Nanobody edits against a bacterial single-stranded DNA-binding protein

The target is the single-stranded DNA-binding protein of an Actinomycetota bacterium, possibly just one domain of it. Proteins of this family coat and protect exposed single-stranded DNA. All structures and outcomes here are computed, with a model's interface score standing in for any measurement of binding.

Target sequence: MADNTITLVGNLTRDPELRFTANGRAVASFGIAVGRRYQVNGEWQEQTSYFNVTAWGDLGENAAASLSKGTRIVVTGRLEQREYTTREGDKRTAIDVIADELGPSPRR

Starting nanobody sequence: QVQLQESGGGLVQAGGSLRLSCAASGNVTSNNPMGWYRQAPGKEREFVAGIFLRFTGYADSVKGRFTISRDNAKNTVYLQMNSLKPEDTAVYYCAAYLPGQEEPYWGQGTQVTVSS

Predicted complex (target, then binder):
Amino acid sequence: MADNTITLVGNLTRDPELRFTANGRAVASFGIAVGRRYQVNGEWQEQTSYFNVTAWGDLGENAAASLSKGTRIVVTGRLEQREYTTREGDKRTAIDVIADELGPSPRR
Amino acid sequence: QVQLQESGGGLVQAGGSLRLSCAASGNVTSNNPMGWYRQAPGKEREFVAGIFLRFTGYADSVKGRFTISRDNAKNTVYLQMNSLKPEDTAVYYCAAYLPGQEEPYWGQGTQVTVSS
């Protein structure tokens, strides 16, 4: 079996939100803003990409207890695709980052 | 060693209220998720409400009627149950999750019976 991996460095876009599943397990979610600078015709530009991060179990509990909007972190984990239906009935897909580890980014 | 002691169950008429308490001892602290589950006869145990730090969560069937809260000084979790319905009849269990464990520790349960 194979699994994908991803590493992201960025800032939380909101305080972690913690919910309880039907089995009562805690799961935390938050967004992460990942910035990138590049040049177009000699002019510096900035692009921010946003990812949804999900953290389960003890990791999720620790994230909810210690992180807040604006905190800069390193996330390692995997990508999972999910399908959802808008209220207009349109099927859409989203990519979630399922965290394996969260760590502080010492750059700050 | 974890010990969970539920209390506050009983018989109540539909539309009434009850408050359950779960006193925790041993290794359980306010830094551990805790919650309430219930099991009606012939059914699987189901999640009712959970609490961890500032976060709370509820099953859809009880949202707006039940409120979970915690008194950290007493190491006790409460379930305020309002607007009770006969379908809320069940044994209610307190649960606590300790780090590194998939399964919670369970209390002994307290019976809640809602008559129509």

Residues are numbered sequentially along each chain. In the predicted pose, the nanobody's CDR2 supplies most of the greasy contact. Its Phe52 lies against target Leu18 and Glu61, its Leu53 against target Ala65, and its Phe55 against target Glu17, Leu18 and Ala64. Framework Phe47 covers target Phe20, Ala22 and Gly24, while the side chain of framework Tyr37 hydrogen-bonds to the backbone of target Asn23. Pro33 in CDR1 rests on target Glu61, and in CDR3 the backbone of Gly100 hydrogen-bonds to target Asp58. This design is the first running best.

1. What happens when CDR3 of the nanobody takes the mutation Gly100Asn? The variant is expected to reduce affinity, so the running best stays. Gly100 offers its backbone to target Asp58, and with Asn100 the model finds no placement it trusts. Asparagine also has a backbone to offer, so the likelier problem is the added side chain or the loss of glycine's flexibility.

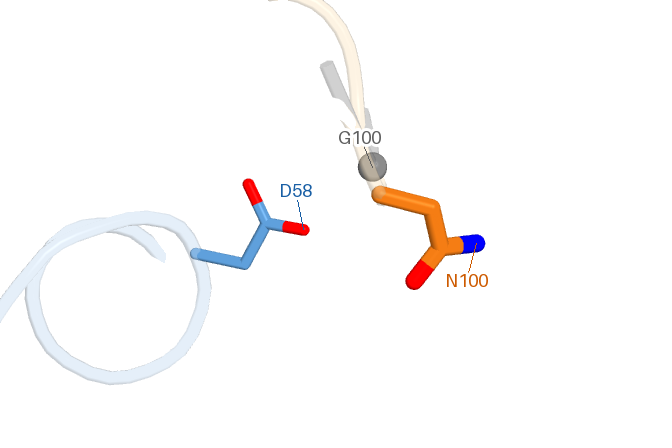
Close-up of Gly100Asn beside target Asp58, with the old side chain in gray, the new one in orange and the target residue in blue. Each close-up shows one of several predicted models, with close polar atoms joined by dashes; the discussion ignores those that don't recur across predictions.

2. Can a smaller greasy residue serve in CDR2, as in Phe52Val? Reduced affinity is expected, and the running best is unchanged. Phe52 covers target Leu18 and Glu61, whereas the Val52 variant has no dependable predicted pose. Valine is smaller and lacks the aromatic ring, so it probably covers this surface less well.

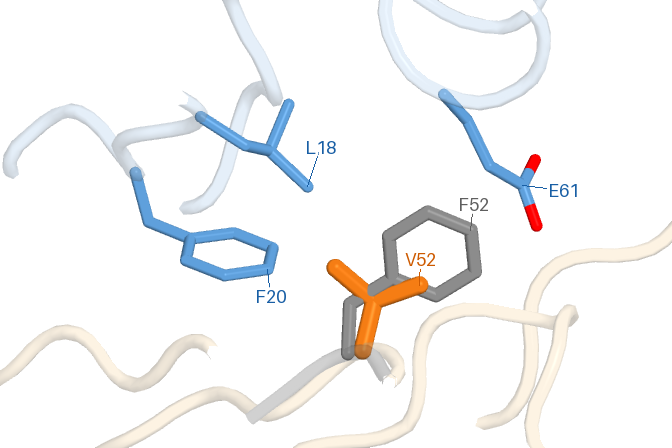
Close-up of Phe52Val with target Leu18, Phe20 and Glu61.

3. What if the same loop carries Phe52Arg/Arg54Tyr, trading an aromatic for a charge at one position and the reverse at the other? The pair is expected to reduce affinity and is not kept. Phe52 holds target Leu18 and Glu61, while Arg54 only grazes target Asp15, Pro16 and Ala64; the variant's pose is unreliable at both positions. Arginine might attract Glu61 but is a poor match for Leu18, though the pair cannot show which mutation does the harm.

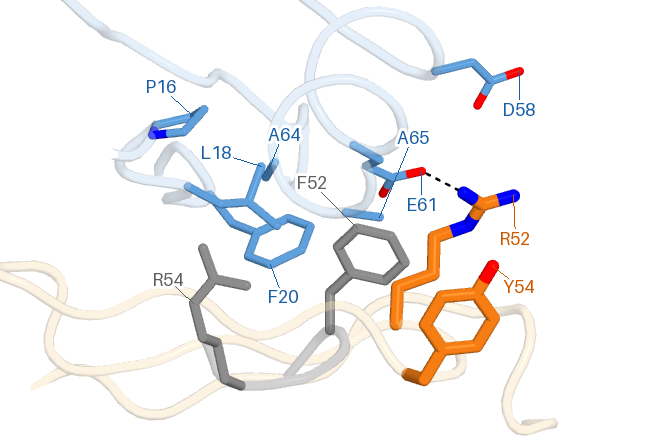
Close-up of Phe52Arg/Arg54Tyr with target Pro16, Leu18, Phe20, Asp58, Glu61, Ala64 and Ala65.

4. Does the acid in CDR3 matter, if Glu102Gly removes it? This variant, too, is expected to reduce affinity, leaving the running best in place. Glu102 touches target Arg25 only lightly, and no trustworthy pose emerges with Gly102. Losing a negative charge near a positive one may contribute, but so slight a contact does not fully explain the result.

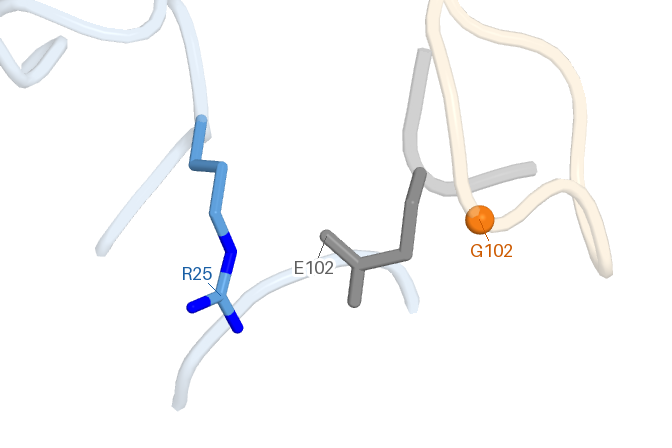
Close-up of Glu102Gly with target Arg25.

5. How does CDR2 respond to Phe55Leu/Gly57Glu? Affinity is expected to fall, and the running best stands. Phe55 lies on target Glu17, Leu18 and Ala64, and Gly57 lightly meets target Phe20; neither new residue is placed with confidence. Leucine stays greasy but gives up the aromatic ring, while glutamate puts a charge near Phe20. Either could hurt, and this pair does not separate them.

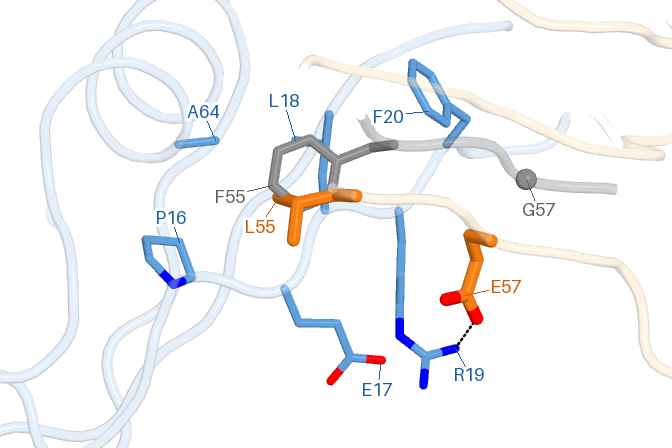
Close-up of Phe55Leu/Gly57Glu with target Pro16, Glu17, Leu18, Arg19, Phe20 and Ala64.

6. Would Thr56Ala/Gly57Leu, a trimmed side chain next to a larger greasy one, suit the area around target Phe20? The variant is expected to reduce affinity, and the running best does not change. Thr56 and Gly57 both make only light contact with Phe20, and the model cannot settle the mutated loop. Leucine's bulk where glycine had no side chain is a plausible cause, but the two mutations arrive together.

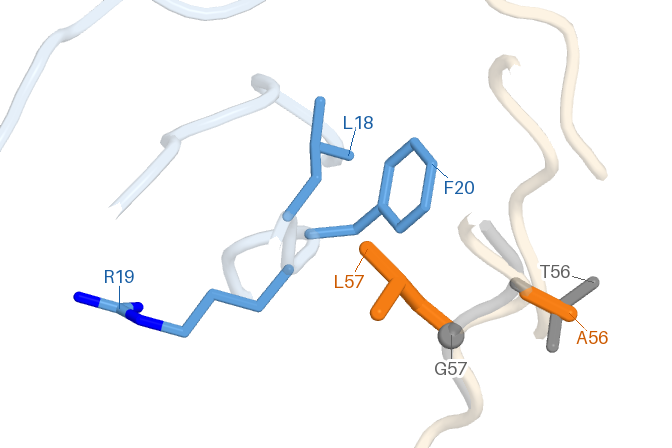
Close-up of Thr56Ala/Gly57Leu, laid onto the earlier design's pose, with target Leu18, Arg19 and Phe20.

7. Is a very small side chain acceptable at that glycine, as in Gly57Ser alone? It is expected to reduce affinity, and the running best is retained. Gly57 brushes target Phe20, and the Ser57 variant has no pose the model supports. Since serine is among the smallest side chains, the position may need glycine's compactness or flexibility.

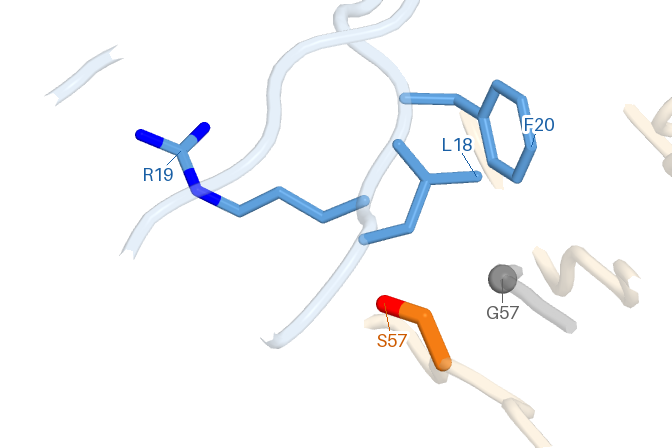
Close-up of Gly57Ser with target Leu18, Arg19 and Phe20.

8. What follows from Phe52Tyr/Tyr97Gln, which keeps an aromatic in CDR2 but removes one from CDR3? Reduced affinity is the expectation, so the running best holds. Phe52 covers target Leu18 and Glu61, and Tyr97 lightly touches target Asn23, Gly24 and Arg25; the variant's contacts cannot be read with confidence. Tyrosine's hydroxyl may sit poorly against greasy Leu18, but the loss could also come from Gln97.

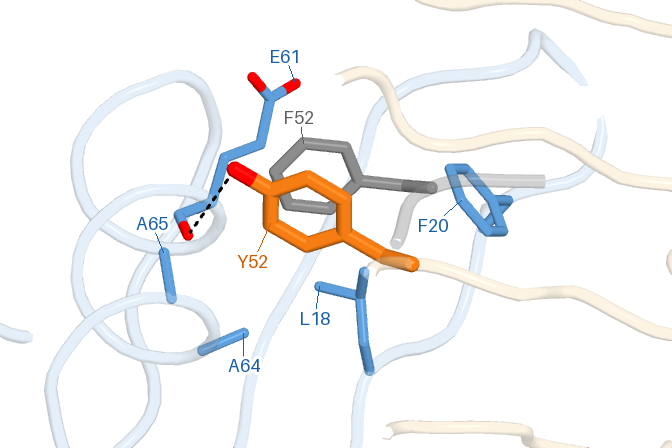
Close-up of Phe52Tyr with target Leu18, Phe20, Glu61, Ala64 and Ala65.

9. Does CDR2 notice the loss of one methyl group in Thr56Ser? The variant is expected to leave affinity about the same, and the running best is kept. Thr56 and Ser56 both make only slight contact with target Phe20. The two side chains are small and share a hydroxyl, which fits the lack of change.

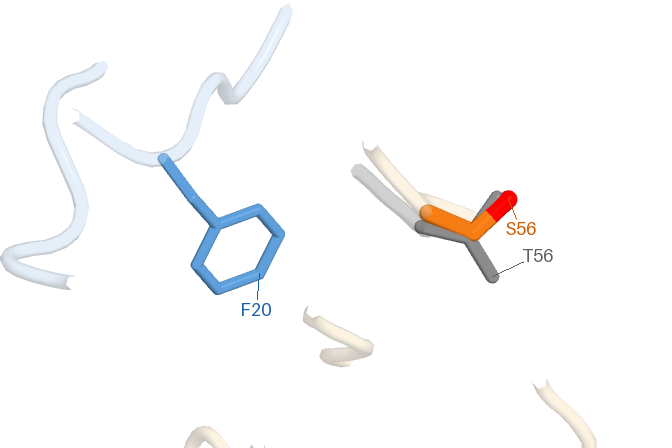
Close-up of Thr56Ser with target Phe20.

10. What does Tyr97Ser do on its own, shrinking an aromatic of CDR3? Affinity is expected to hold roughly steady, and the running best remains. Tyr97 has light contact with target Asn23, Gly24 and Arg25; Ser97 has equally light contact with target Gly24 and Glu61. Elsewhere, nanobody Tyr37 gains a side-chain hydrogen bond to the backbone of target Thr21 and packing on target Ala22, and Phe52 gains packing on target Phe20, while Phe47 loses target Gly24. These shifts may offset one another, and Tyr97 itself seems dispensable.

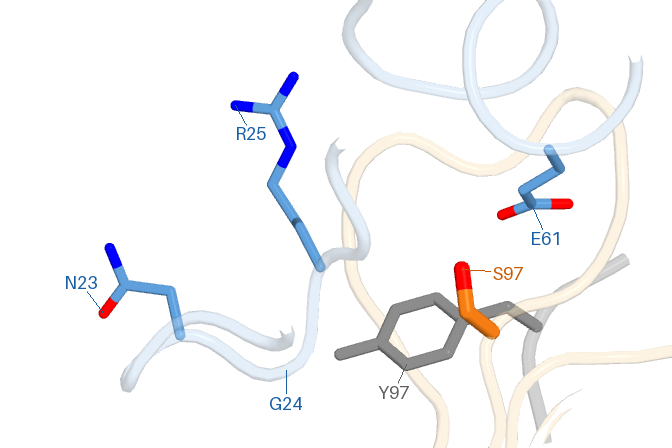
Close-up of Tyr97Ser with target Asn23, Gly24, Arg25 and Glu61.

11. Does threonine fit where glycine sits, as in Gly57Thr? The variant is expected to reduce affinity and is set aside for the running best. Gly57 makes slight contact with target Phe20, and Thr57 comes without a reliable pose. As with Ser57, any added side chain may be too much here.

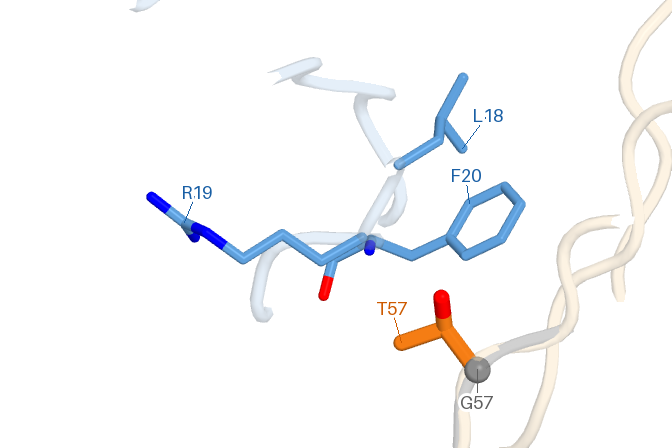
Close-up of Gly57Thr, laid onto the earlier design's pose, with target Leu18, Arg19 and Phe20.

12. Can an acid replace the CDR2 aromatic in Phe55Asp? It is expected to reduce affinity, and the running best goes on unchanged. Phe55 packs against target Glu17, Leu18 and Ala64, and the model gives no firm position for Asp55. A negative charge is a poor partner for greasy Leu18 and would tend to be repelled by Glu17.

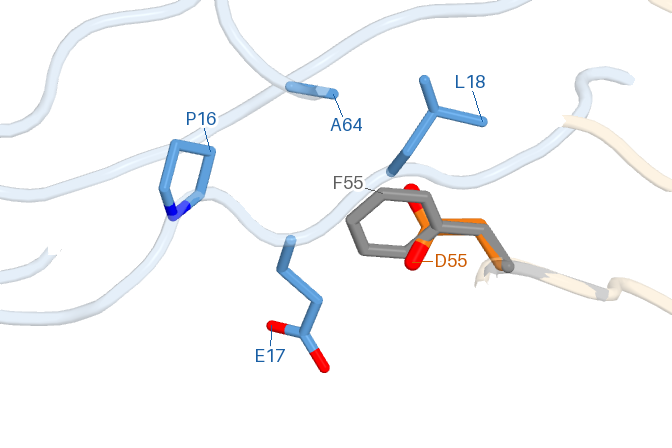
Close-up of Phe55Asp, laid onto the earlier design's pose, with target Pro16, Glu17, Leu18 and Ala64.

13. What if CDR3 gains two positive charges through Tyr97Lys/Pro99Arg? The variant is expected to enhance affinity by a large margin, and it becomes the running best. Where Tyr97 only skimmed target Asn23, Gly24 and Arg25, Lys97 forms salt bridges with target Asp58 and Glu61. Pro99 merely touched Asp58, whereas Arg99 hydrogen-bonds to target Asn62. Leu53 also gains packing on target Ala64 and the side chain of Arg54 a hydrogen bond to the backbone of target Pro16, though Gly100 loses its backbone bond to Asp58. Positive charge facing acids is the likely theme, but the pair shares the credit.

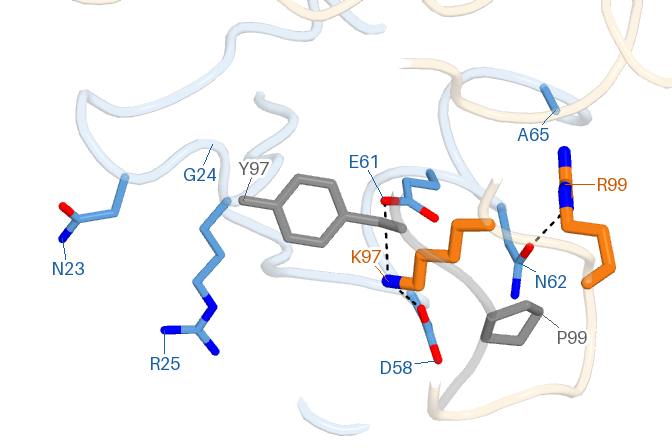
Close-up of Tyr97Lys/Pro99Arg with target Asn23, Gly24, Arg25, Asp58, Glu61, Asn62 and Ala65.

14. Starting now from that design, what does Arg99Tyr/Gln101Lys change in CDR3? It is expected to reduce affinity, so Arg99 and Gln101 stay in the running best. Arg99 hydrogen-bonds to target Asn62, but Tyr99 only grazes it. Position 101 has no lasting target contact before or after. The lost hydrogen bond is the likelier reason, though the pair leaves this unproven.

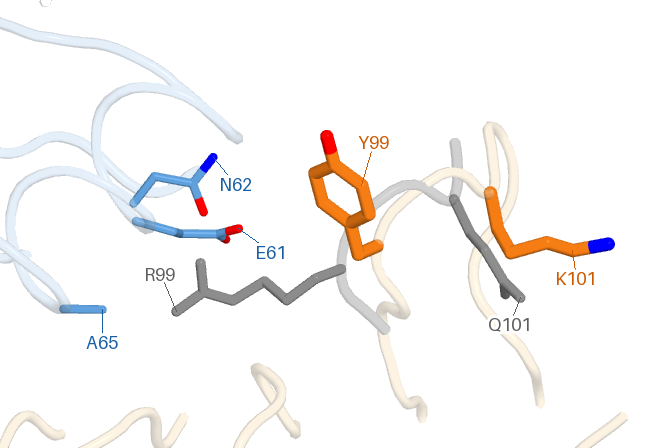
Close-up of Arg99Tyr/Gln101Lys with target Glu61, Asn62 and Ala65.

15. What is the effect of Gly50Gln/Arg54Ser in CDR2? A large reduction in affinity is expected, and the running best stays. Gly50 touches target Phe20 lightly, while Gln50 packs on it, and Phe55 gains target Ala64. Against that, Phe47 loses its packing on Phe20, and Ser54 has no steady contact where Arg54 bonded to the backbone of target Pro16. Gln50 may be displacing Phe47, a better greasy partner, but the two mutations cannot be told apart.

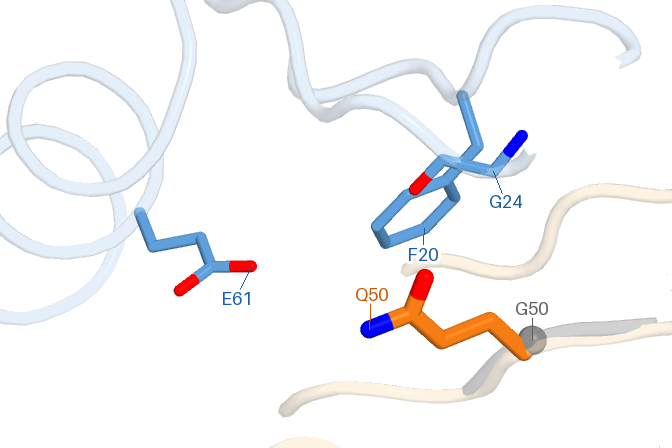
Close-up of Gly50Gln with target Phe20, Gly24 and Glu61.

16. Does a polar side chain suit CDR1, as in Pro33Asn? The variant is expected to enhance affinity, and it becomes the running best. Pro33 rests on target Glu61, while Asn33 hydrogen-bonds to it. Phe55 regains target Ala64 and the backbone of Gly100 regains its bond to target Asp58, though Leu53 loses Ala64. An acid such as Glu61 is probably better met by a polar group than by proline.

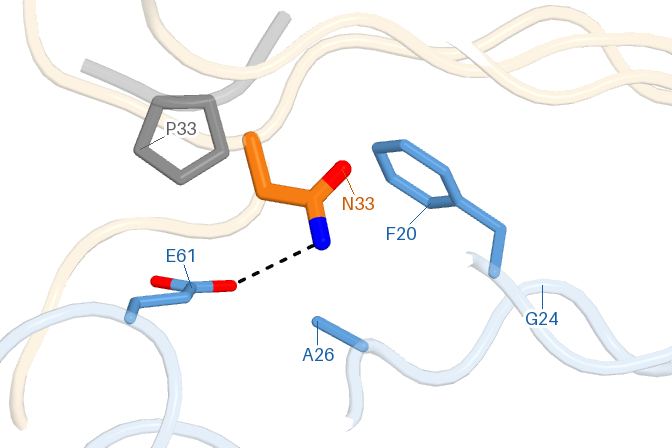
Close-up of Pro33Asn with target Phe20, Gly24, Ala26 and Glu61.

17. Could a greasier residue do more near target Phe20, as in Thr56Ile? Affinity is expected to stay about level, and the running best is unchanged. Thr56 and Ile56 alike make only light contact with Phe20. The extra greasy surface seems to find little to cover.

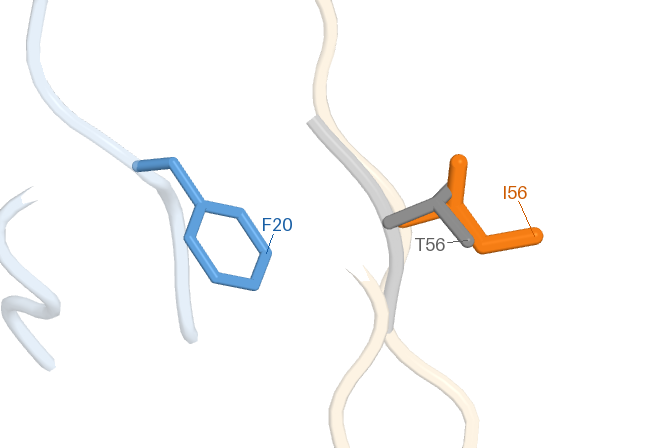
Close-up of Thr56Ile with target Phe20.

The overall best is therefore the design carrying Tyr97Lys, Pro99Arg and Pro33Asn. It is expected to bind far more tightly than the starting nanobody, and its predicted interface is held with moderate confidence.

Final nanobody sequence: QVQLQESGGGLVQAGGSLRLSCAASGNVTSNNNMGWYRQAPGKEREFVAGIFLRFTGYADSVKGRFTISRDNAKNTVYLQMNSLKPEDTAVYYCAAKLRGQEEPYWGQGTQVTVSS

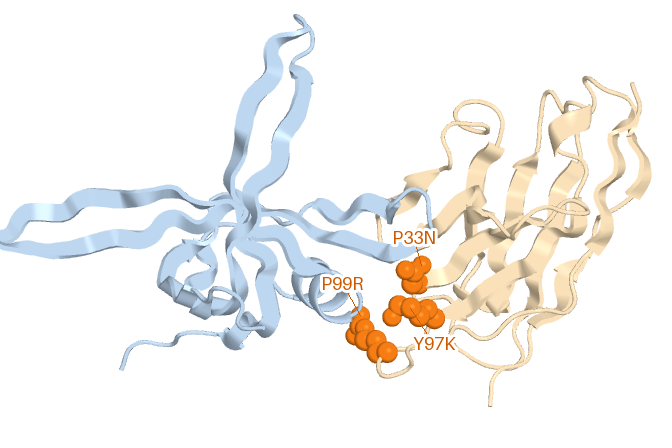
The whole final complex, with the target in pale blue, the nanobody in pale orange and the side chains that differ from the start as orange spheres.

What does this target want from a binder? The predictions favor two kinds of contact side by side. Target Leu18, Phe20 and Ala64 call for greasy cover, given by nanobody Phe47, Phe52 and Phe55. Phe52 is best left alone: valine fails by itself, and arginine and tyrosine fail in pairs. At 55 aspartate is clearly disfavored, and leucine is doubtful because it was tried only with Gly57Glu. Target Asp58, Glu61 and Asn62 call for charged or polar partners: Lys97 and Arg99, whose gain is shared, and Asn33, whose gain is its own. Glycine is favored at 57, where serine and threonine each fail alone, and at 100, where asparagine does. Glu102 is worth keeping, though its contact explains little. Position 56 tolerates serine or isoleucine and offers little to gain. The main things to avoid are an acid facing Glu17, side chains added at Gly57, and the Gly50Gln/Arg54Ser pair, whose harm remains unassigned.